# Binder side chains against an HTH hxlR-type protein

The target is an HTH hxlR-type domain-containing protein from Pseudomonadota.

Target sequence: MPVDRQKVGTSVIPGGLDAQEVVRRSEAACAALSDDEDGLKRDILGHAGNRWSLGVVHALGVSSPLRHAELRRRLHGVTQRMLTHTLRQLEQDGLITRHDYREKPLRVEYSLTDLGMGLLVQMIPLWTWVIKNSEAFSAARNRYLDRQSDG

Starting binder sequence: SRKRIEELKAEARELMAQARAAETEEEFKAIEAKIKELIEKIKEELKGNAEAVQRVNHIGEELDAFLGAAKSLEEPRETIILVLNALIYVLKQN

The predicted pose of the binder on its target:
């Protein structure tokens, strides 16, 4: 019976949305980014493509709280300076909290906020899609580079 | 309801404890199956909120993608814990 037409109407071509909704959301995103007065929206979205921001958010999504040294150990290749900078940016953007226990020796821990977890949840489908299609992206790059060099 | 949401959160937390203790592929597969059952329960509880259901679906796709690619027992453990924390987050927001 066509009683489930509402459900079918929401089952769509890409990403589970119908084509009209995809267009509407794309237009809204473009408008919001054009009106991004202090770069806030771009800075928040930038974390989704930043290796160290993603690594910190992921590590804290798996295990909170963590100390600076524990985060550094999990983020292979990060320098102390890069990690300190990343933590500061994420704290400024409300994605993590820093807690100073005021102890000697120093005990400072970081935790993912509700906004930080929300960002991680929204980033998951994007990164999953990129990973699933990485061979297609590689092939496209190789075709382009072959045409540029000499075919 | 709030009581049902707290019960679902408790199930997620129990599965996290099982994931932390698991040592074999068979144990991780069993936990994966229980997570998929949990996801369907969550979607039924949140069915009036299309955005929440969509988030739960995306979390389920993450579980499938990473477990299919896992190379060591630690990777499935971390993926499962992250998935369960993300599910708890969605429940907390509703």
């Amino acid at each position: 019976m066509p009683v489930d037409r509402q459900k079918v109407g929401t089952s769509v071509i890409p990403g589970g949305l119908d084509a009209q909704e995809v267009v509407r959301r794309s237009e809204a995103a473009c408008a919001a980014l054009s009106d991004d007065e202090d770069g806030l929206k771009r800075d928040i979205l930038g974390h989704a493509g930043n290796r160290w921001s993603l690594g910190v958010v992921h590590a804290l999504g798996v295990s909170s709280p963590l100390r600076h040294a524990e985060l550094r150990r999990r983020l292979h290749g990060v320098t102390q300076r890069m990690l300190t900078h990343t933590l500061r940016q994420l704290e400024q953007d409300g994605l993590i909290t820093r807690h100073d226990y005021r102890e000697k020796p120093l005990r400072v821990e970081y935790s993912l906020t509700d906004l930080g977890m929300g960002l991680l949840v929204q980033m998951i489908p994007l990164w999953t899609w990129v990973i699933k299609n990485s061979e297609a992206f590689s092939a496209a790059r190789n075709r382009y580079l072959d045409r540029q060099s000499d075919g | 309801s709030r009581k049902r949401i707290e019960e679902l959160k408790a199930e997620a937390r129990e599965l996290m404890a099982q994931a932390r203790a698991a040592e074999t592929e068979e144990e991780f597969k069993a936990i994966e199956a229980k997570i998929k059952e949990l996801i369907e329960k969550i979607k039924e509880e949140l069915k009036g909120n299309a955005e929440a259901v969509q988030r739960v679906n995306h979390i389920g796709e993450e579980l499938d993608a990473f477990l299919g690619a896992a190379k060591s027992l630690e990777e499935p453990r971390e993926t499962i814990i992250l998935v369960l924390n993300a599910l708890i987050y969605v429940l907390k927001q509703n």

All structures and binding outcomes here are computer predictions, not measurements.

## Helices 3 and 4 of the binder

Q: What do Q54M in helix 3 and N85I in helix 4 do to the starting binder?

A: Predicted binding is reduced. Binder Gln54 only grazes target Gly15, whereas Asn85 hydrogen-bonds to the backbone of target Gly61, which an isoleucine side chain cannot do. Losing that bond may be the cause, but the candidate has no reliable modelled pose to confirm it.

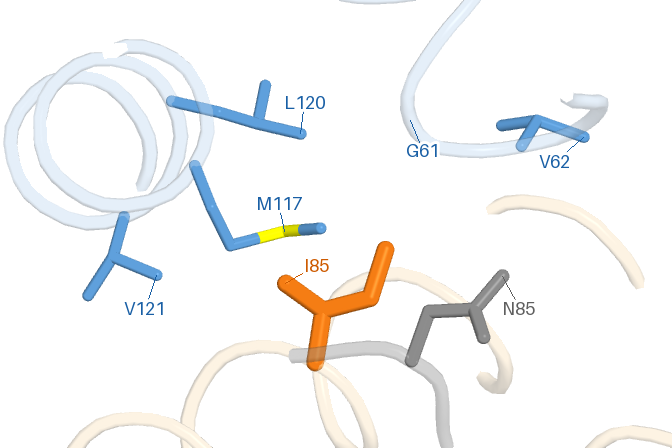
N85I near target Gly61, Val62 and Met117, with the old side chain gray, the new one orange and target residues blue. These views use one predicted model apiece and draw its polar contacts as dashes; a bond that most other predictions lack is treated as absent in the text.

Q: How does the start fare with H58F and L82R?

A: It is predicted to bind worse. Originally, binder His58 rests on target Pro125, and Leu82 sits against target Gly61, Val62 and Leu120. A charged arginine plausibly suits that nonpolar patch poorly, though the new arrangement is uncertain and either change could contribute.

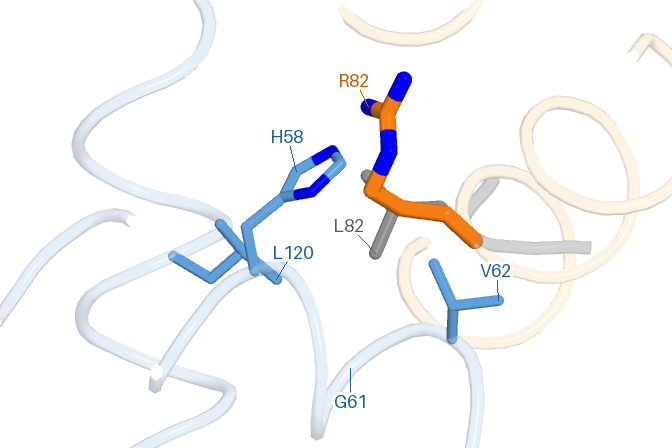
L82R beside target His58, Gly61, Val62 and Leu120.

Q: What about E78F with N85L, both in helix 4?

A: Predicted affinity falls sharply. In the start, binder Glu78 lies against target Val62. Phenylalanine adds bulk there, while leucine removes the amide that Asn85 offers to target Gly61. The complex cannot be modelled with confidence, so the new contacts are unknown.

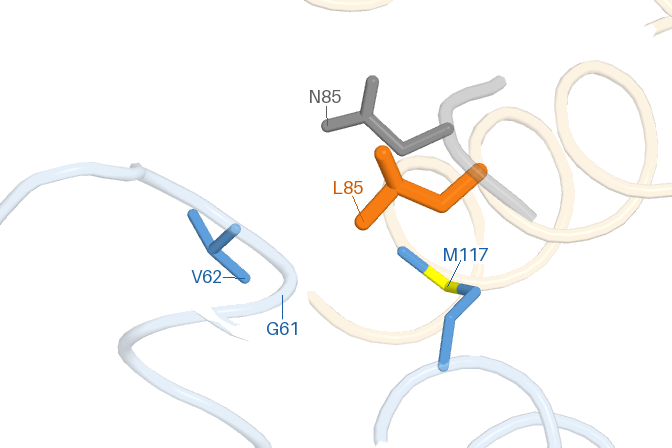
N85L with target Gly61, Val62 and Met117.

Q: What follows from pairing H58I with A86Y?

A: The modelled interaction gets weaker. Isoleucine replaces the binder ring that meets target Pro125, and tyrosine replaces a small alanine just within reach of target Met117 and Val121. Crowding is possible, but there is no dependable pose to show it.

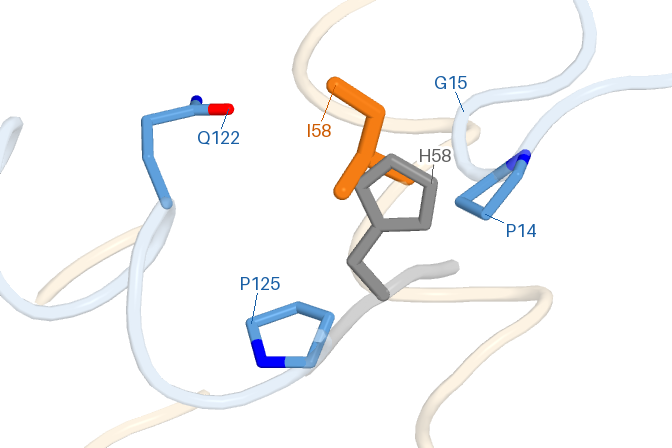
H58I in the binder, near target Gln122 and Pro125.

## Around target Ile124 and Asp114

Q: What does E62Y, in helix 3, do alone?

A: Predicted binding is greatly improved, and this candidate replaces the start as the running best. Binder Glu62 touches target Ile124 and hydrogen-bonds to Thr128. Tyr62 gives up that bond but spreads across target Ile124, Trp127 and Ile131. A broad aromatic ring appears to match this hydrophobic surface better than a carboxylate does.

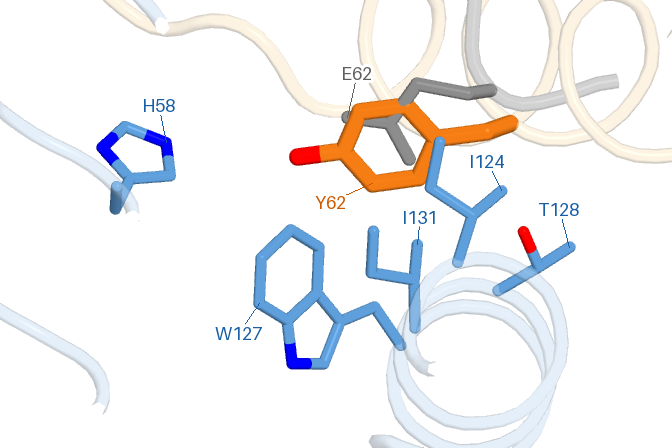
E62Y among target Ile124, Trp127, Thr128 and Ile131.

Q: With Tyr62 carried forward, how do E61N and Y89M compare?

A: This candidate is predicted to bind worse. Binder residue 61 only brushes target Thr128 in either form. Met89 keeps the tyrosine's contacts with target Asp114, Met117 and Val121 but misses Gly118, and binder Phe66 leaves target Ile131. The reduced coverage may explain the result.

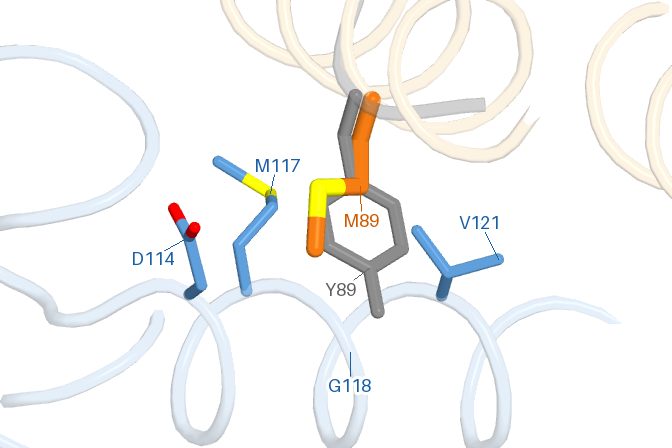
Y89M beside target Asp114, Met117, Gly118 and Val121.

Q: What happens with Y62Q?

A: The modelled interaction gets much weaker. Binder Gln62 still reaches target Ile124 but loses Trp127 and Ile131. Since glutamine is neutral, tyrosine's advantage over glutamate probably comes from its ring and not simply from removing a charge.

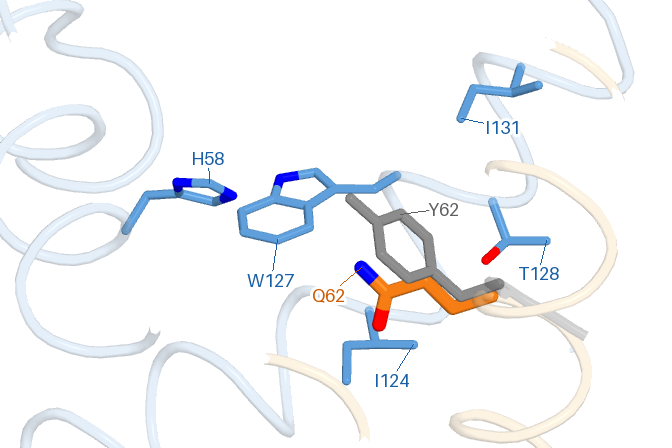
Y62Q with target Ile124, Trp127 and Ile131.

Q: And Y62R together with K92Q?

A: Predicted binding is greatly reduced. Binder Arg62 lies along target Ile124 and Trp127 without reaching Ile131, and brings a charge to a hydrophobic surface. Gln92 forfeits the salt bridge from binder Lys92 to target Asp114 and finds no lasting contact. Either loss could matter.

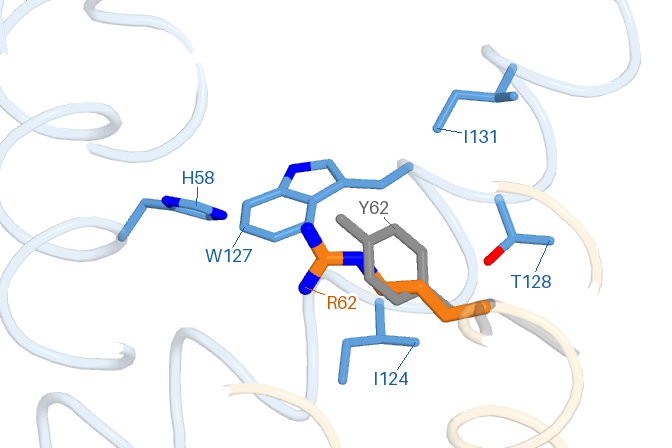
Y62R near target Ile124, Trp127 and Ile131.

Q: How does I59W, also in helix 3, turn out?

A: Predicted affinity falls steeply. Binder Ile59 scarcely meets target Ile124, while Trp59 presses against Val121 and Ile124. The added contact does not explain the decline; perhaps the large ring fits awkwardly between the helices.

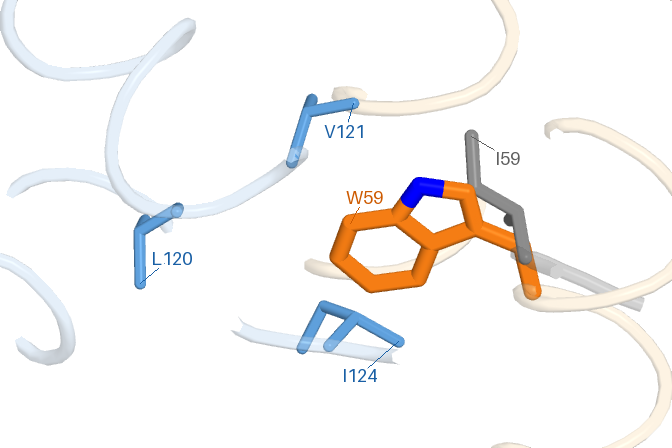
I59W beside target Leu120, Val121 and Ile124.

Q: In helix 4, what comes of I81M plus Y89R?

A: The pair is predicted to bind far worse. Binder Ile81 sits against target Val62, which Met81 only skims. Arg89 hydrogen-bonds to the backbone of target Asp114 and retains Met117, but loses the tyrosine's contacts with Gly118 and Val121. The lost packing seems to outweigh both that bond and a new contact between binder Leu82 and target His58.

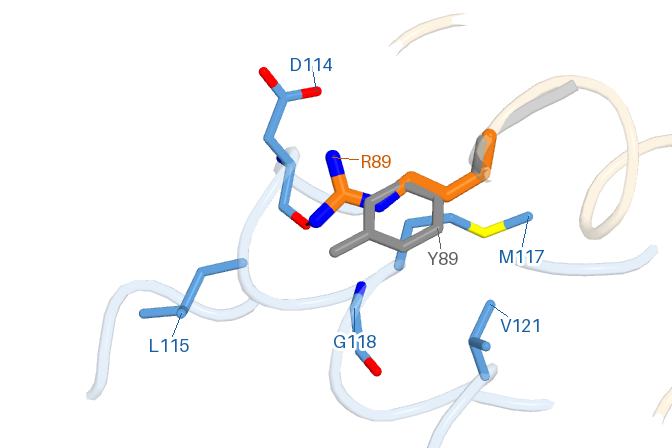
Y89R with target Asp114, Met117, Gly118 and Val121.

## Target Gly61, Val62 and the neighbouring helix

Q: What is the effect of H58N with I81L?

A: Predicted affinity rises, and both changes join Tyr62 in the running best. Each keeps its predecessor's partner: binder Asn58 meets target Pro125, and Leu81 meets target Val62. Nearby, binder Asn85 gains a hydrogen bond to the backbone of target Val62. A subtle reseating may be responsible, but neither change can be credited alone.

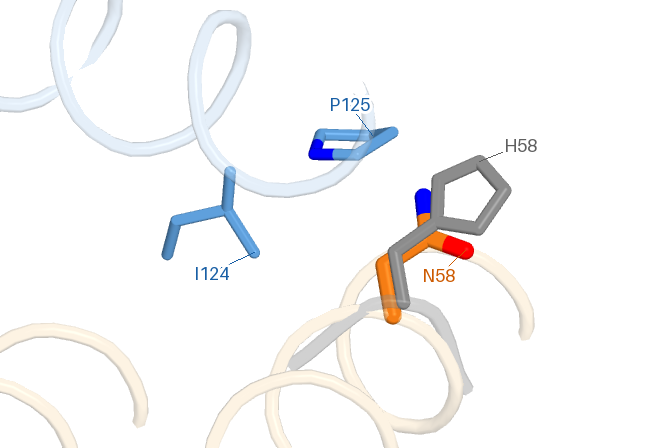
H58N in the binder, beside target Ile124 and Pro125.

Q: On this background, what does N85I do by itself?

A: It makes the modelled interaction far weaker. Binder Ile85 touches target Val62 and Met117 in place of the asparagine's bonds to the Gly61 and Val62 backbone. Binder Arg20 picks up a backbone bond to target Val62, but binder Glu78 and Leu82 lose that residue, and Phe66 loses target Ile131. This suggests that Asn85 helps position the wider interface.

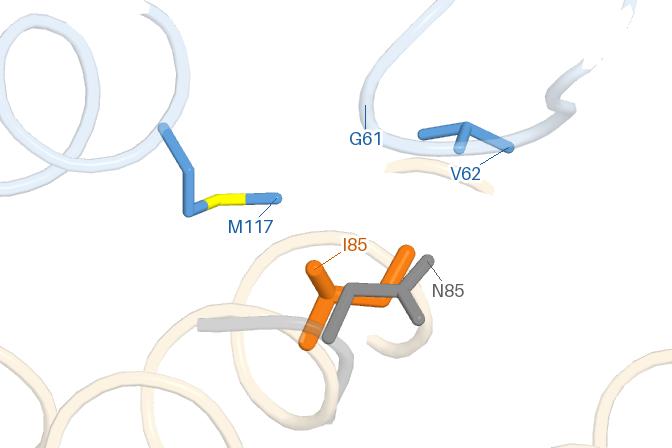
N85I near target Gly61, Val62 and Met117.

Q: How do A86L and Y89V fare together in helix 4?

A: Predicted binding is reduced. Binder Leu86 settles against target Leu120, Val121 and Ile124, where alanine makes little contact, but the short Val89 retains only target Met117. Binder Leu82 also parts from target Val62 and Leu120, and the salt bridge from Lys92 to target Asp114 disappears. Filling one spot apparently fails to repay these losses.

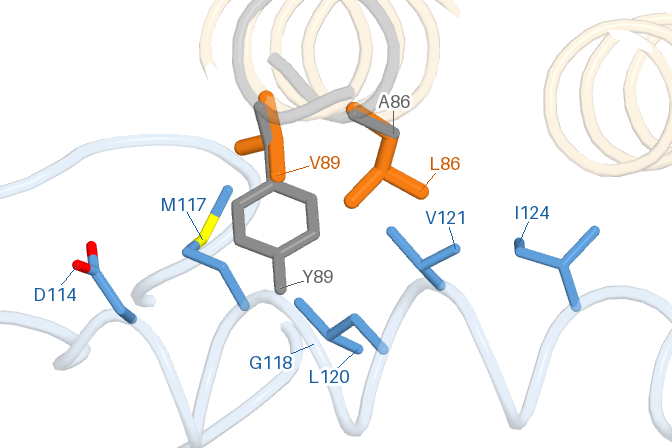
Y89V and A86L among target Asp114, Met117, Leu120, Val121 and Ile124.

Q: What results from L82Y with N85S?

A: The candidate is predicted to bind much worse. Binder Tyr82 trades target Gly61 and Val62 for His58, Met117, Ile124 and Trp127, while keeping Leu120 and bonding to its backbone. Binder Ser85 touches target Met117 and bonds to Gly61 but not Val62, which binder Glu78 also loses. A looser hold on Val62 or the cost of burying a hydroxyl could be responsible.

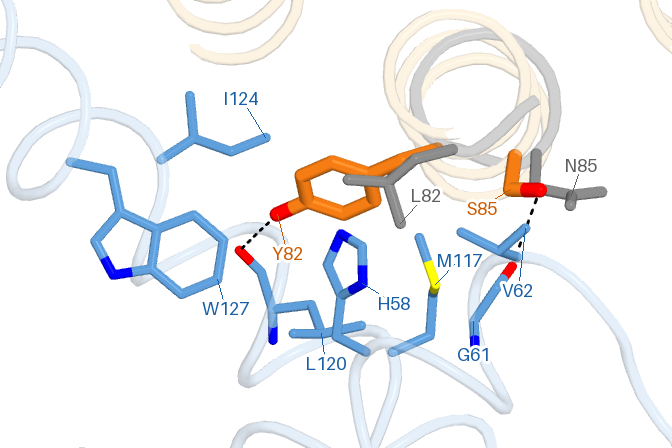
L82Y and N85S with target His58, Gly61, Val62, Leu120 and Trp127.

Q: What about R55N in helix 3 with L82F in helix 4?

A: The modelled interaction gets stronger, and both changes are kept. Binder Asn55 contacts target Val121, as Arg55 does. Phe82 retains target Gly61 and Leu120, gives up Val62, and extends to target His58, Ile124 and Trp127. A nonpolar ring plausibly fills this site more fully than leucine, although its effect is not separated from that of R55N.

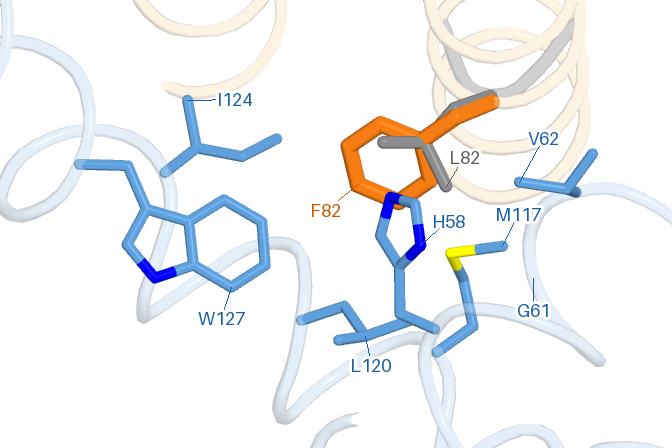
L82F among target His58, Gly61, Leu120, Ile124 and Trp127.

## The whole interface

The overall best design carries R55N, H58N, E62Y, I81L and L82F, and is predicted to bind far better than the start, with a confidently modelled interface.

Final binder sequence: SRKRIEELKAEARELMAQARAAETEEEFKAIEAKIKELIEKIKEELKGNAEAVQNVNNIGEYLDAFLGAAKSLEEPRETILFVLNALIYVLKQN

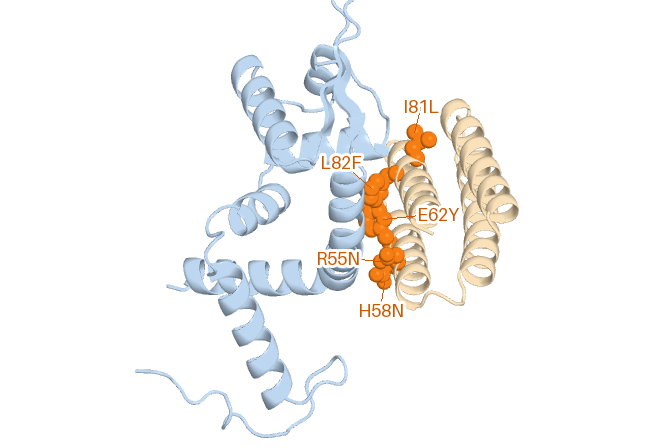
The final complex, with the target pale blue, the binder pale orange and side chains that differ from the start as orange spheres.

The predictions favor aromatic binder side chains on the target's hydrophobic surface. The clearest case is Tyr62, across target Ile124, Trp127 and Ile131. Binder Phe82 reaches target Leu120 and Trp127, Phe66 meets target Ile131, and Tyr89 covers target Asp114, Met117, Gly118 and Val121.

They also favor specific polar partners: binder Asn85 for the backbone of target Gly61 and Val62 and, less certainly, Lys92 for target Asp114, to which binder Gln93 also hydrogen-bonds. Binder Asn55, Asn58, Leu81 and Phe82 are supported only as members of paired changes.

In the binder, the predictions argue against a hydrophobic replacement for Asn85, a flexible polar residue at 62 and tryptophan at 59. Every candidate that replaces Tyr89, enlarges Ala86 or puts arginine or tyrosine at 82 is also predicted to bind worse, though always alongside another change. Extra contact seems most useful when it leaves Asn85's backbone bonds and the existing aromatic packing intact.